Substitutions in a minibinder against the serine-protein kinase RsbW

The target is RsbW from Eubacteriales: MDGNITYDNVALILPMKREYVSTARLTASSVANRIGFNIDEIEDIKVAVAEVCNIILSKVTNGADQYRVCFDIQGNTLRITFTGENIPFDCFKDSLENEYGLYIMKALMDSVELCNNDDSIVMTKKIGE

The starting design is a helical minibinder of 93 residues: SLAAVEEAARGALNDLIKIGSEEGKMSRKLRRDVGRLLFESRDQKTRAAKIKYMEDALKAIVENAGLSKETAEKVKEKYPEVKAVVDEGMAKQ

Computed backbone of the complex, before any changes:
């Protein structure tokens, strides 16, 4: 793996507070810039990250006090995973279907997955060359 | 009322995004522009501001997805509250 594939990880643990959405956005911008995404791609990534943060903050009502955002770097691909103990991602299904949240994510990223165990949202973007 | 306008805009957006996507008329740039406008609409403090972003997204689709006159008339009939926005977008097409 001598320089052909980069495997780096950056992780955030964020409070359930809207003022920390900017931390996720800035981190996404920094990581995406380091990978080599262009200006438009960086903005797409930042918007998609903010959309997921906003959904989590608006829909989580069970007393969870934090969530995790993981940025996994694999060569020219960025994988962003949202998780958290006691975050019921299954409850987001209606919001994603009824308020075009899934459209926003899919419009800006290359893939969007809701895991079958309903404890994560995973988005990927590959440099468009 | 503003609530009626917002609901109409939402319905029209859902219908036009579906039609444009099924017909292959939503370019990559148009999808990104619409996605960004819809994201901005969700973070607005007033209903009027939210509606403005939704109407801008509608207009962008109407202007750039080659919406047929027939489809435009159907959308205006189903969602009369967005008639002016659809007419404006068709005029710029």
């Amino acid at each position: 793996m001598d320089g052909n594939i980069t495997y780096d990880n950056v992780a955030l643990i964020l409070p359930m507070k809207r003022e920390y959405v900017s931390t996720a956005r800035l981190t996404a911008s920094s990581v995406a810039n380091r990978i080599g995404f262009n200006i438009d791609e960086i903005e797409d990534i930042k918007v998609a990250v903010a959309e997921v943060c906003n959904i989590i903050l608006s829909k989580v009502t069970n007393g969870a006090d934090q969530y995790r955002v993981c940025f996994d770097i694999q060569g020219n691909t960025l994988r962003i995973t949202f998780t958290g103990e006691n975050i019921p991602f299954d409850c987001f299904k209606d919001s994603l279907e009824n308020e075009y949240g899934l459209y926003i994510m899919k419009a800006l990223m290359d893939s969007v997955e809701l895991c079958n165990n309903d404890d994560s949202i995973v988005m990927t973007k590959k440099i468009g060359e | 009322s503003l609530a009626a306008v917002e609901e109409a805009a939402r319905g029209a957006l859902n219908d036009l995004i579906k039609i444009g996507s099924e017909e292959g008329k939503m370019s990559r740039k148009l999808r990104r522009d619409v996605g960004r406008l819809l994201f901005e609409s969700r973070d607005q403090k007033t209903r009027a501001a939210k509606i403005k972003y939704m109407e801008d997204a509608l207009k962008a689709i109407v202007e750039n997805a080659g919406l047929s006159k027939e489809t435009a008339e159907k959308v205006k009939e189903k969602y009369p509250e967005v008639k002016a926005v659809v007419d404006e977008g068709m005029a710029k097409q």

The site on RsbW is mostly helical, with an acidic stretch (Asp40, Glu43, Asp44, Glu51) beside a largely nonpolar one (Tyr100, Tyr103, Ile104, Ala107, Leu108). At the start, the binder's helix 2 meets the acids with Arg32, Arg36 and Arg42 and packs through Val34, Leu38 and Phe39, while its helix 1 touches the target's tyrosines.

All structures and outcomes here are computed, with each effect inferred by comparing predicted interfaces and none measured. Each round makes substitutions in the template, meaning the best design so far, and is judged against it.

1. Isoleucine in place of Val34 and aspartate in place of Arg36, both in helix 2, seem not to matter for predicted binding. Position 36 trades its salt bridge with target Asp44 for one with target Arg25, but puts a negative charge near target Glu43. The binder shifts, and Ile34 only grazes target Ile104, whereas valine rested on target Tyr103. Gains and losses may cancel, and the template is unchanged.

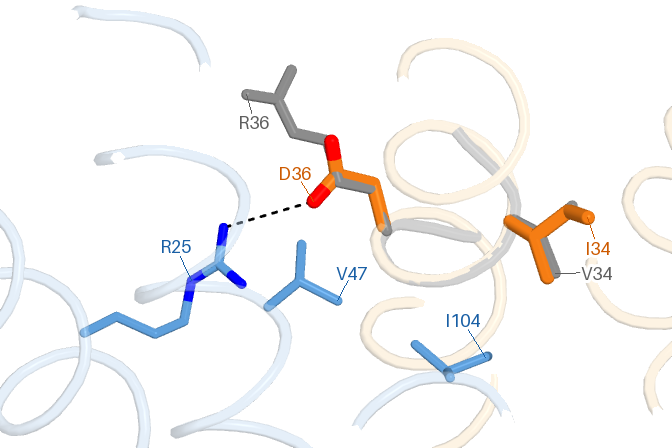
Aspartate in place of Arg36 and isoleucine in place of Val34 near target Arg25, Val47 and Ile104, with the old binder laid onto the new pose (old side chains gray, new ones orange, target residues blue). In every panel, a dashed line is a polar contact in that particular model; the description keeps to bonds found in a majority of the models.

2. Applied to helix 2, lysine in place of Arg28 and asparagine in place of Asp43 are predicted to benefit binding. Arg28 sat near the similarly charged target Lys125, while Lys28 lightly touches target Asp110 and Glu129. Asn43 forms a hydrogen bond to target Asn54, where aspartate had no stable partner. Less repulsion or the added bond could explain the gain, and both substitutions enter the template.

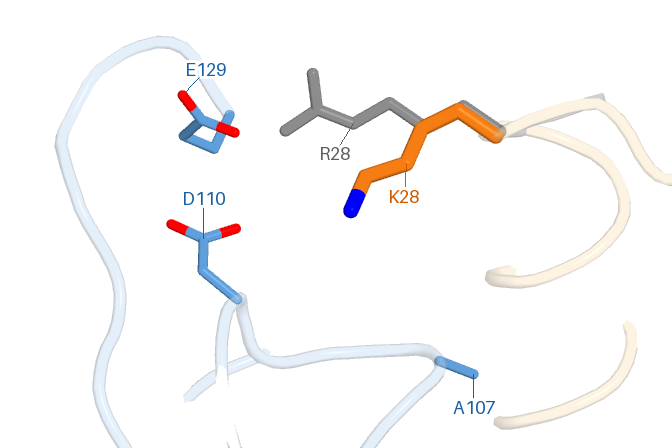
Lysine in place of Arg28, with target Ala107, Asp110 and Glu129.

3. With aspartate in place of Arg42 and serine in place of Asn43 in helix 2, the binder is expected to bind less tightly. Arg42 made a salt bridge with target Glu51 and a hydrogen bond to the backbone of target Glu99. Aspartate instead faces Glu51 with a like charge, and serine loses the bond to target Asn54. The charge reversal is a likely cost, though either change may contribute. Neither is kept.

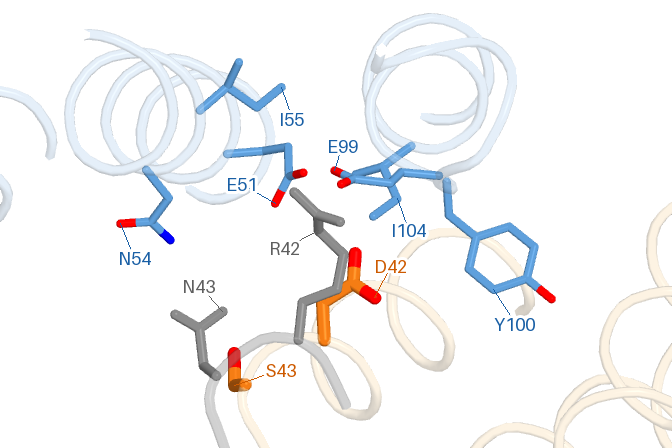
Aspartate in place of Arg42 and serine in place of Asn43, with target Glu51, Asn54, Glu99 and Tyr100.

4. For the helix 2 variant with asparagine in place of Arg36 and tyrosine in place of Phe39, the predicted strength of binding grows. Position 36 leaves the target's acidic stretch to hydrogen-bond with target Arg25. The ring at 39 keeps target Ala50 but exchanges target Val47, Glu51 and Ile104 for Val21 and Arg25. As the pose shifts, binder Asn14, Ile17 and Lys18 gain packing on the target's tyrosines, while binder Val34 and Leu38 leave target Tyr103. The benefit may come from this overall reseating, and both substitutions are carried forward.

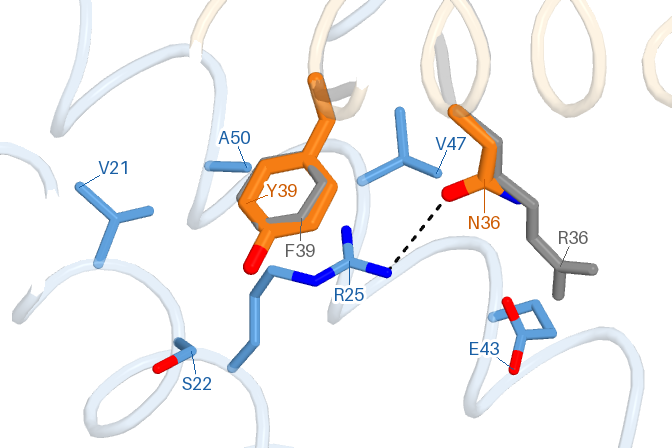
Tyrosine in place of Phe39 and asparagine in place of Arg36 near target Val21, Arg25, Glu43 and Ala50, with the old binder laid onto the new pose.

5. With valine in place of Asn14 in helix 1 and histidine in place of Arg32 in helix 2, the modelled interface is far less stable. Val14 extends its contact from target Tyr100 to Asn98, Glu99 and Tyr103. His32 still reaches target Asp40 and Asp44, but hydrogen bonds replace arginine's salt bridges. A shorter, mostly neutral side chain probably suits these acids poorly, although the pair is not separated. The template stays.

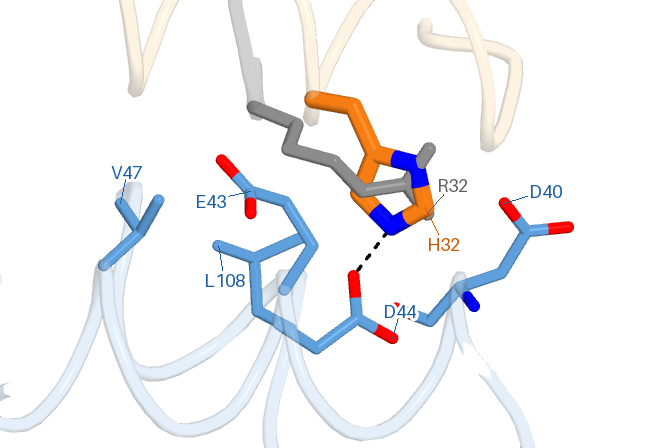
Histidine in place of Arg32, with target Asp40, Glu43 and Asp44.

6. The helix 1 variant with tyrosine in place of Ile17 and glutamine in place of Ser21 is predicted to associate less readily than the template. Tyr17 keeps target Tyr100 and Tyr103 and adds Ile104. However, Gln21 only brushes target Tyr103, against which serine packed, and binder Glu22 loses its hydrogen bond to that ring's hydroxyl. The larger side chains may disturb a close fit, and both are dropped.

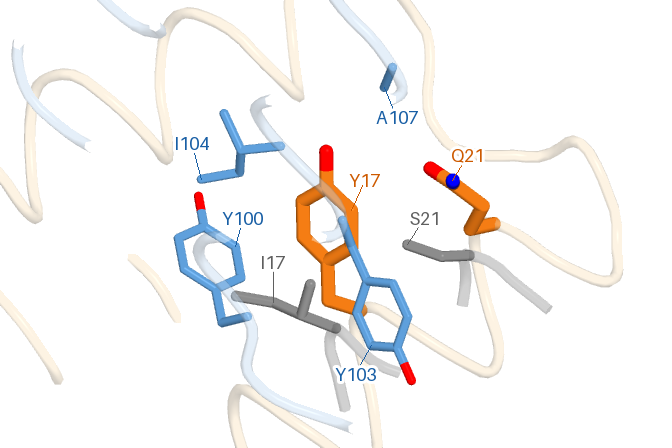
Tyrosine in place of Ile17 and glutamine in place of Ser21, with target Tyr100, Tyr103, Ile104 and Ala107.

7. Alanine in place of Arg31 and lysine in place of Gly35, both in helix 2, seem to hurt predicted binding severely. In the template, Arg31 bonds to the backbone of target Tyr103 and rests on target Ala107, while Gly35 skims target Val47, Glu51 and Ile104. The variant cannot be placed reliably on the target, so its contacts offer no explanation. One possibility is that lysine cannot fit where glycine sat. The pair is discarded.

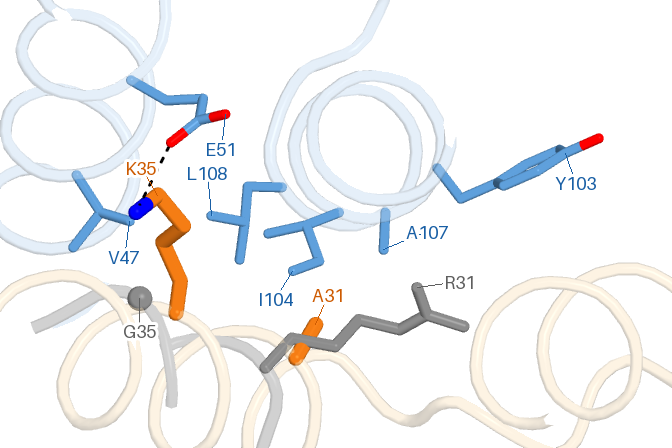
Lysine in place of Gly35 and alanine in place of Arg31, with target Val47, Glu51, Tyr103, Ile104 and Ala107.

8. Applied alone, tyrosine in place of Lys28 in helix 2 is predicted to be highly detrimental to binding. In the current pose, lysine forms a salt bridge with target Asp44 and lies against target Leu108, despite the nearby positive charge of target Lys125. Tyrosine retains only a faint contact with Asp44. A flexible, positive side chain appears to suit this spot better than a neutral ring, and Lys28 stays.

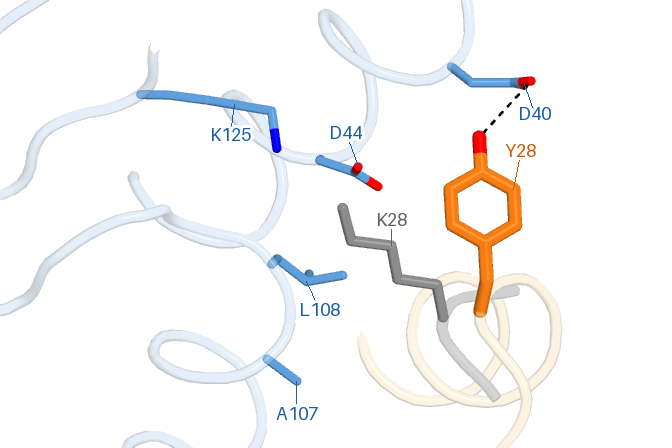
Tyrosine in place of Lys28, with target Asp44, Leu108 and Lys125.

9. With alanine in place of Ser21 in helix 1 and histidine in place of Arg32 in helix 2, the binder is expected to bind far less tightly. Target Tyr103 loses both its packing with binder position 21 and its hydrogen bond with binder Glu22. His32 again gives up the salt bridges to target Asp40 and Asp44. The parallel with round 5 points to histidine, but both variants also lose those Tyr103 contacts, so the cause is not isolated. Neither substitution is retained.

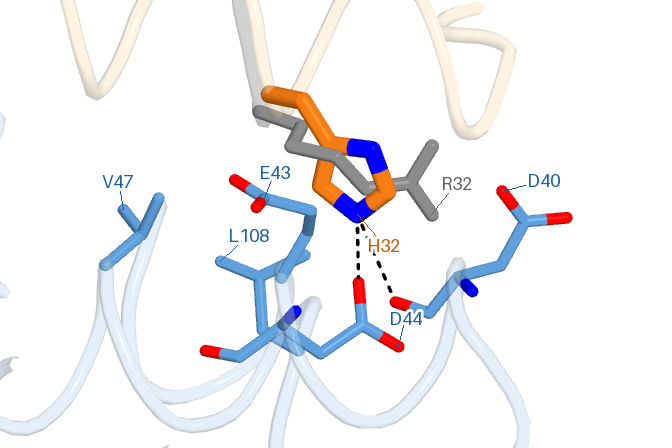
Histidine in place of Arg32, with target Asp40, Glu43, Asp44, Val47 and Leu108.

10. For the variant with phenylalanine in place of Arg31 in helix 2, the predicted strength of binding grows greatly. Arginine touched target Ala107 and bonded to the backbone of target Tyr103. Phenylalanine forgoes that bond and spreads across target Ile104, Ala107 and Leu108. The gain belongs to this single substitution, probably because the ring buries nonpolar surface without bringing a charge into it. Phe31 joins the template.

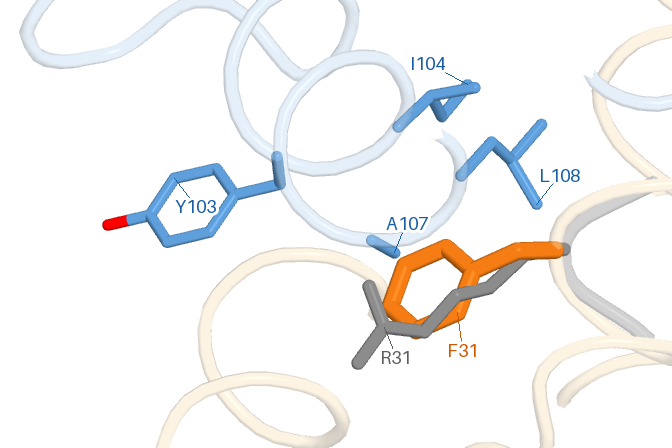
Phenylalanine in place of Arg31, with target Tyr103, Ile104, Ala107 and Leu108.

11. With arginine in place of Leu38 in helix 2, the modelled interface is plausibly as stable as before. Arginine gives up leucine's contact with target Tyr100 for a salt bridge with target Glu51 and packing on target Ile104. Binder Leu13, Asn14 and Ile17 also lose interactions with Tyr100, although binder Lys18 gains contact there. The new salt bridge may simply offset what it displaces, and Leu38 remains.

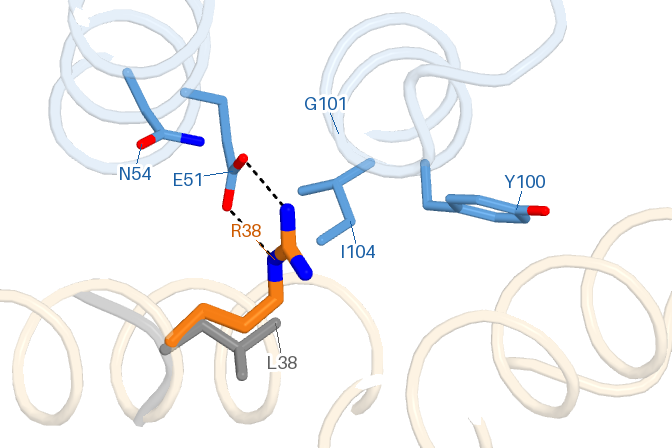
Arginine in place of Leu38, with target Glu51, Tyr100 and Ile104.

12. The variant with phenylalanine in place of Tyr39 in helix 2 and leucine in place of Ala72 in helix 4 is predicted to associate about as readily as the template. Phe39 keeps target Val21 and Arg25 and adds target Ser22, while binder Arg32 gains packing on target Asp44 and Leu108. Position 72 has no lasting contact in either form. The tyrosine hydroxyl looks dispensable here, and the template is unchanged.

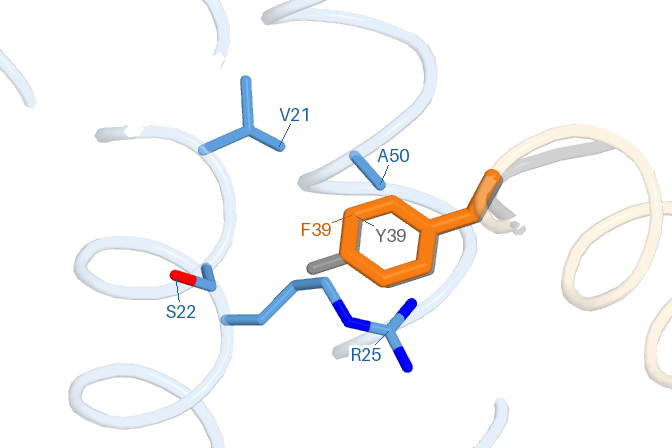
Phenylalanine in place of Tyr39, with target Val21, Ser22, Arg25 and Ala50.

13. Phenylalanine in place of Tyr39, now with alanine in place of Glu77 in helix 4, seems not to matter for predicted binding. Either ring lies against target Val21 and Arg25, and binder Arg32 gains the same packing as in round 12. Neither residue at 77 engages the target, which may be why removing that charge has little effect. Neither change is adopted.

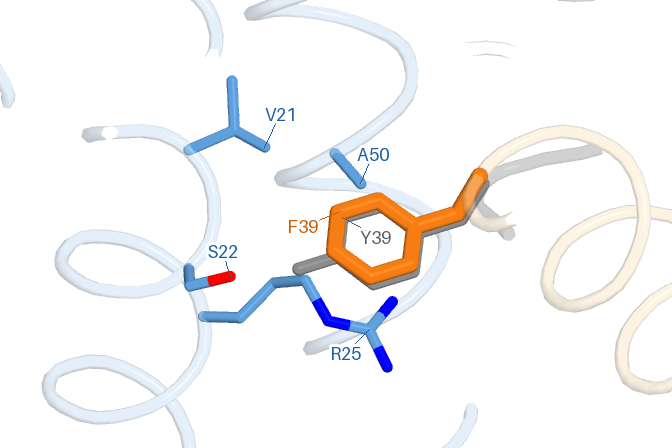
Phenylalanine in place of Tyr39, beside target Val21, Ser22, Arg25 and Ala50.

14. Applied together, phenylalanine in place of Tyr39 and lysine in place of Asp56 in helix 3 are predicted to be neutral for binding. Binder Phe39 and Arg32 repeat their contacts from round 12, and position 56 has no stable target partner before or after. Set beside round 3, this suggests that the effect of reversing a charge depends on what it faces. The template stands.

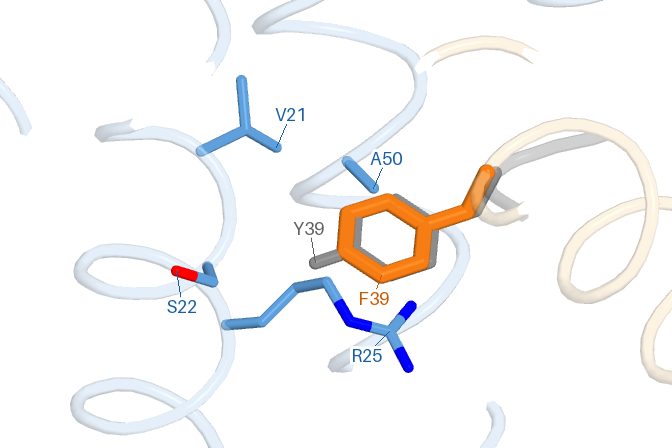
Phenylalanine in place of Tyr39, shown near target Val21, Ser22, Arg25 and Ala50.

15. With tyrosine in place of Asn14 and aspartate in place of Glu22 in helix 1, the binder is expected to bind about as tightly as the template. Tyr14 covers target Asn98, Glu99, Tyr100 and Tyr103, but lacks asparagine's hydrogen bond to the Tyr100 backbone. The shorter Asp22 scarcely reaches target Tyr103, to which glutamate bonded. Broader packing may balance the lost hydrogen bonds, and the pair is set aside.

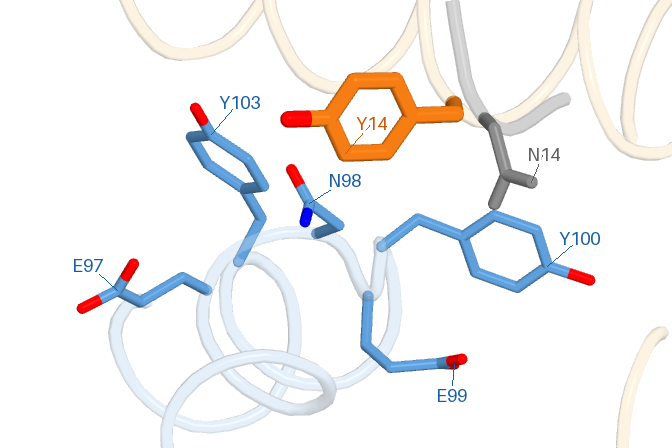
Tyrosine in place of Asn14, with target Asn98, Glu99, Tyr100 and Tyr103.

16. For the variant with glutamine in place of Glu6 in helix 1 and phenylalanine in place of Tyr39, the predicted strength of binding persists. Position 6 makes no consistent target contact either way, and the ring at 39 stays on target Val21 and Arg25. Extra packing by binder Arg32 again brings no evident benefit, so the template is kept.

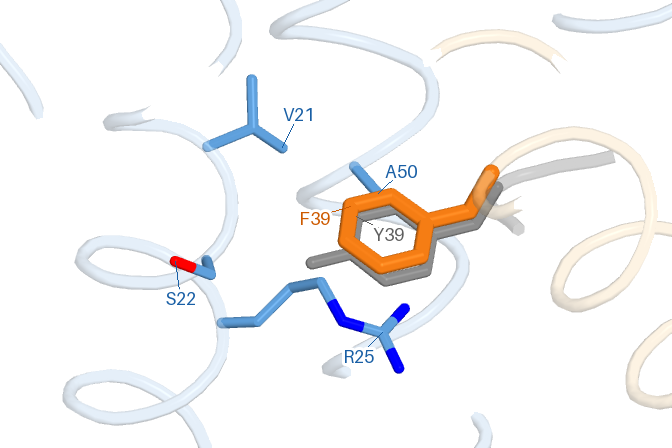
Phenylalanine in place of Tyr39, alongside target Val21, Ser22, Arg25 and Ala50.

17. With glycine in place of Ser1, the modelled interface is plausibly as stable as before. This residue lies in the loop at the binder's amino terminus, where neither version holds on to the target, so there is presumably little to gain or lose. Ser1 stays.

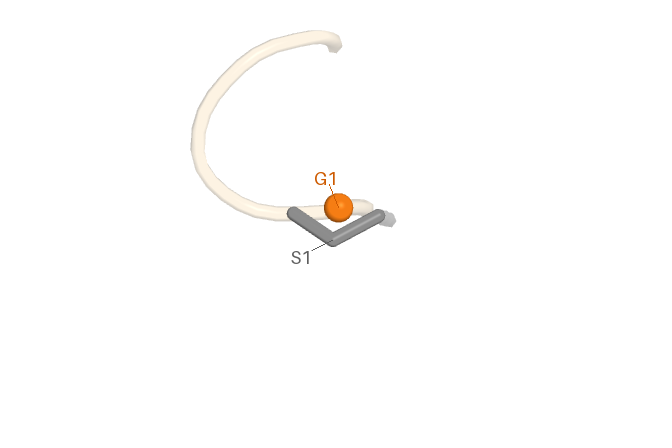
Glycine in place of Ser1, with no target residue close enough to draw.

18. The variant with leucine in place of Ala9 in helix 1 and valine in place of Thr71 in helix 4 is predicted to associate about as readily as the template. Neither position has a lasting target contact before or after. Added hydrophobicity appears to do little when it meets no target surface, and neither substitution is kept.

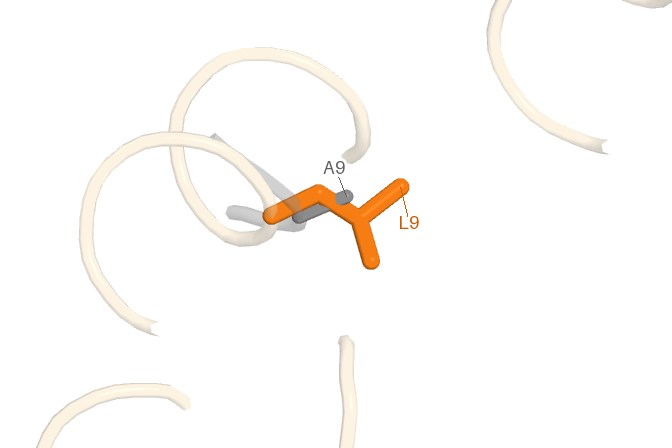
Leucine in place of Ala9, with no target residue close enough to draw.

The best design overall is the template formed in round 10: SLAAVEEAARGALNDLIKIGSEEGKMSKKLFRDVGNLLYESRNQKTRAAKIKYMEDALKAIVENAGLSKETAEKVKEKYPEVKAVVDEGMAKQ

It differs from the start by Lys28, Phe31, Asn36, Tyr39 and Asn43, all in helix 2. It is predicted to bind far better than the starting design, and its interface is modelled with confidence.

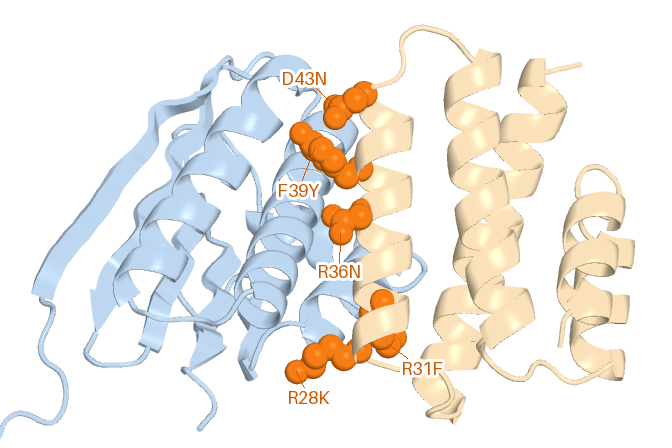
The whole final complex, with the target pale blue, the binder pale orange and the side chains that differ from the start as orange spheres.

The predictions favor a binder that matches each part of this site with its own chemistry. The clearest preference is for a nonpolar ring at binder position 31, covering target Ile104, Ala107 and Leu108. Around the acidic stretch they favor long, positive side chains: lysine at 28, arginine at 32 for target Asp40 and Asp44, and arginine at 42 for target Glu51. The evidence for both arginines comes from paired substitutions.

Against target Val21 and Arg25, tyrosine and phenylalanine serve about equally at binder position 39. Neutral amides at 36 and 43 belong to favored pairs, though neither is tested alone. The target's Tyr100 and Tyr103 are held by nonpolar Leu13, Ile17 and Leu38 of the binder, together with its polar Asn14, Lys18, Ser21 and Glu22.

The predictions argue against tyrosine at binder position 28 and, from paired changes, against histidine at 32, aspartate at 42 with serine at 43, bulkier residues at 17 and 21, and alanine at 31 with lysine at 35. The changes tried away from the interface show no predicted gain. What the predictions favor is close packing on the target's nonpolar helix, with positive charge kept opposite its acids.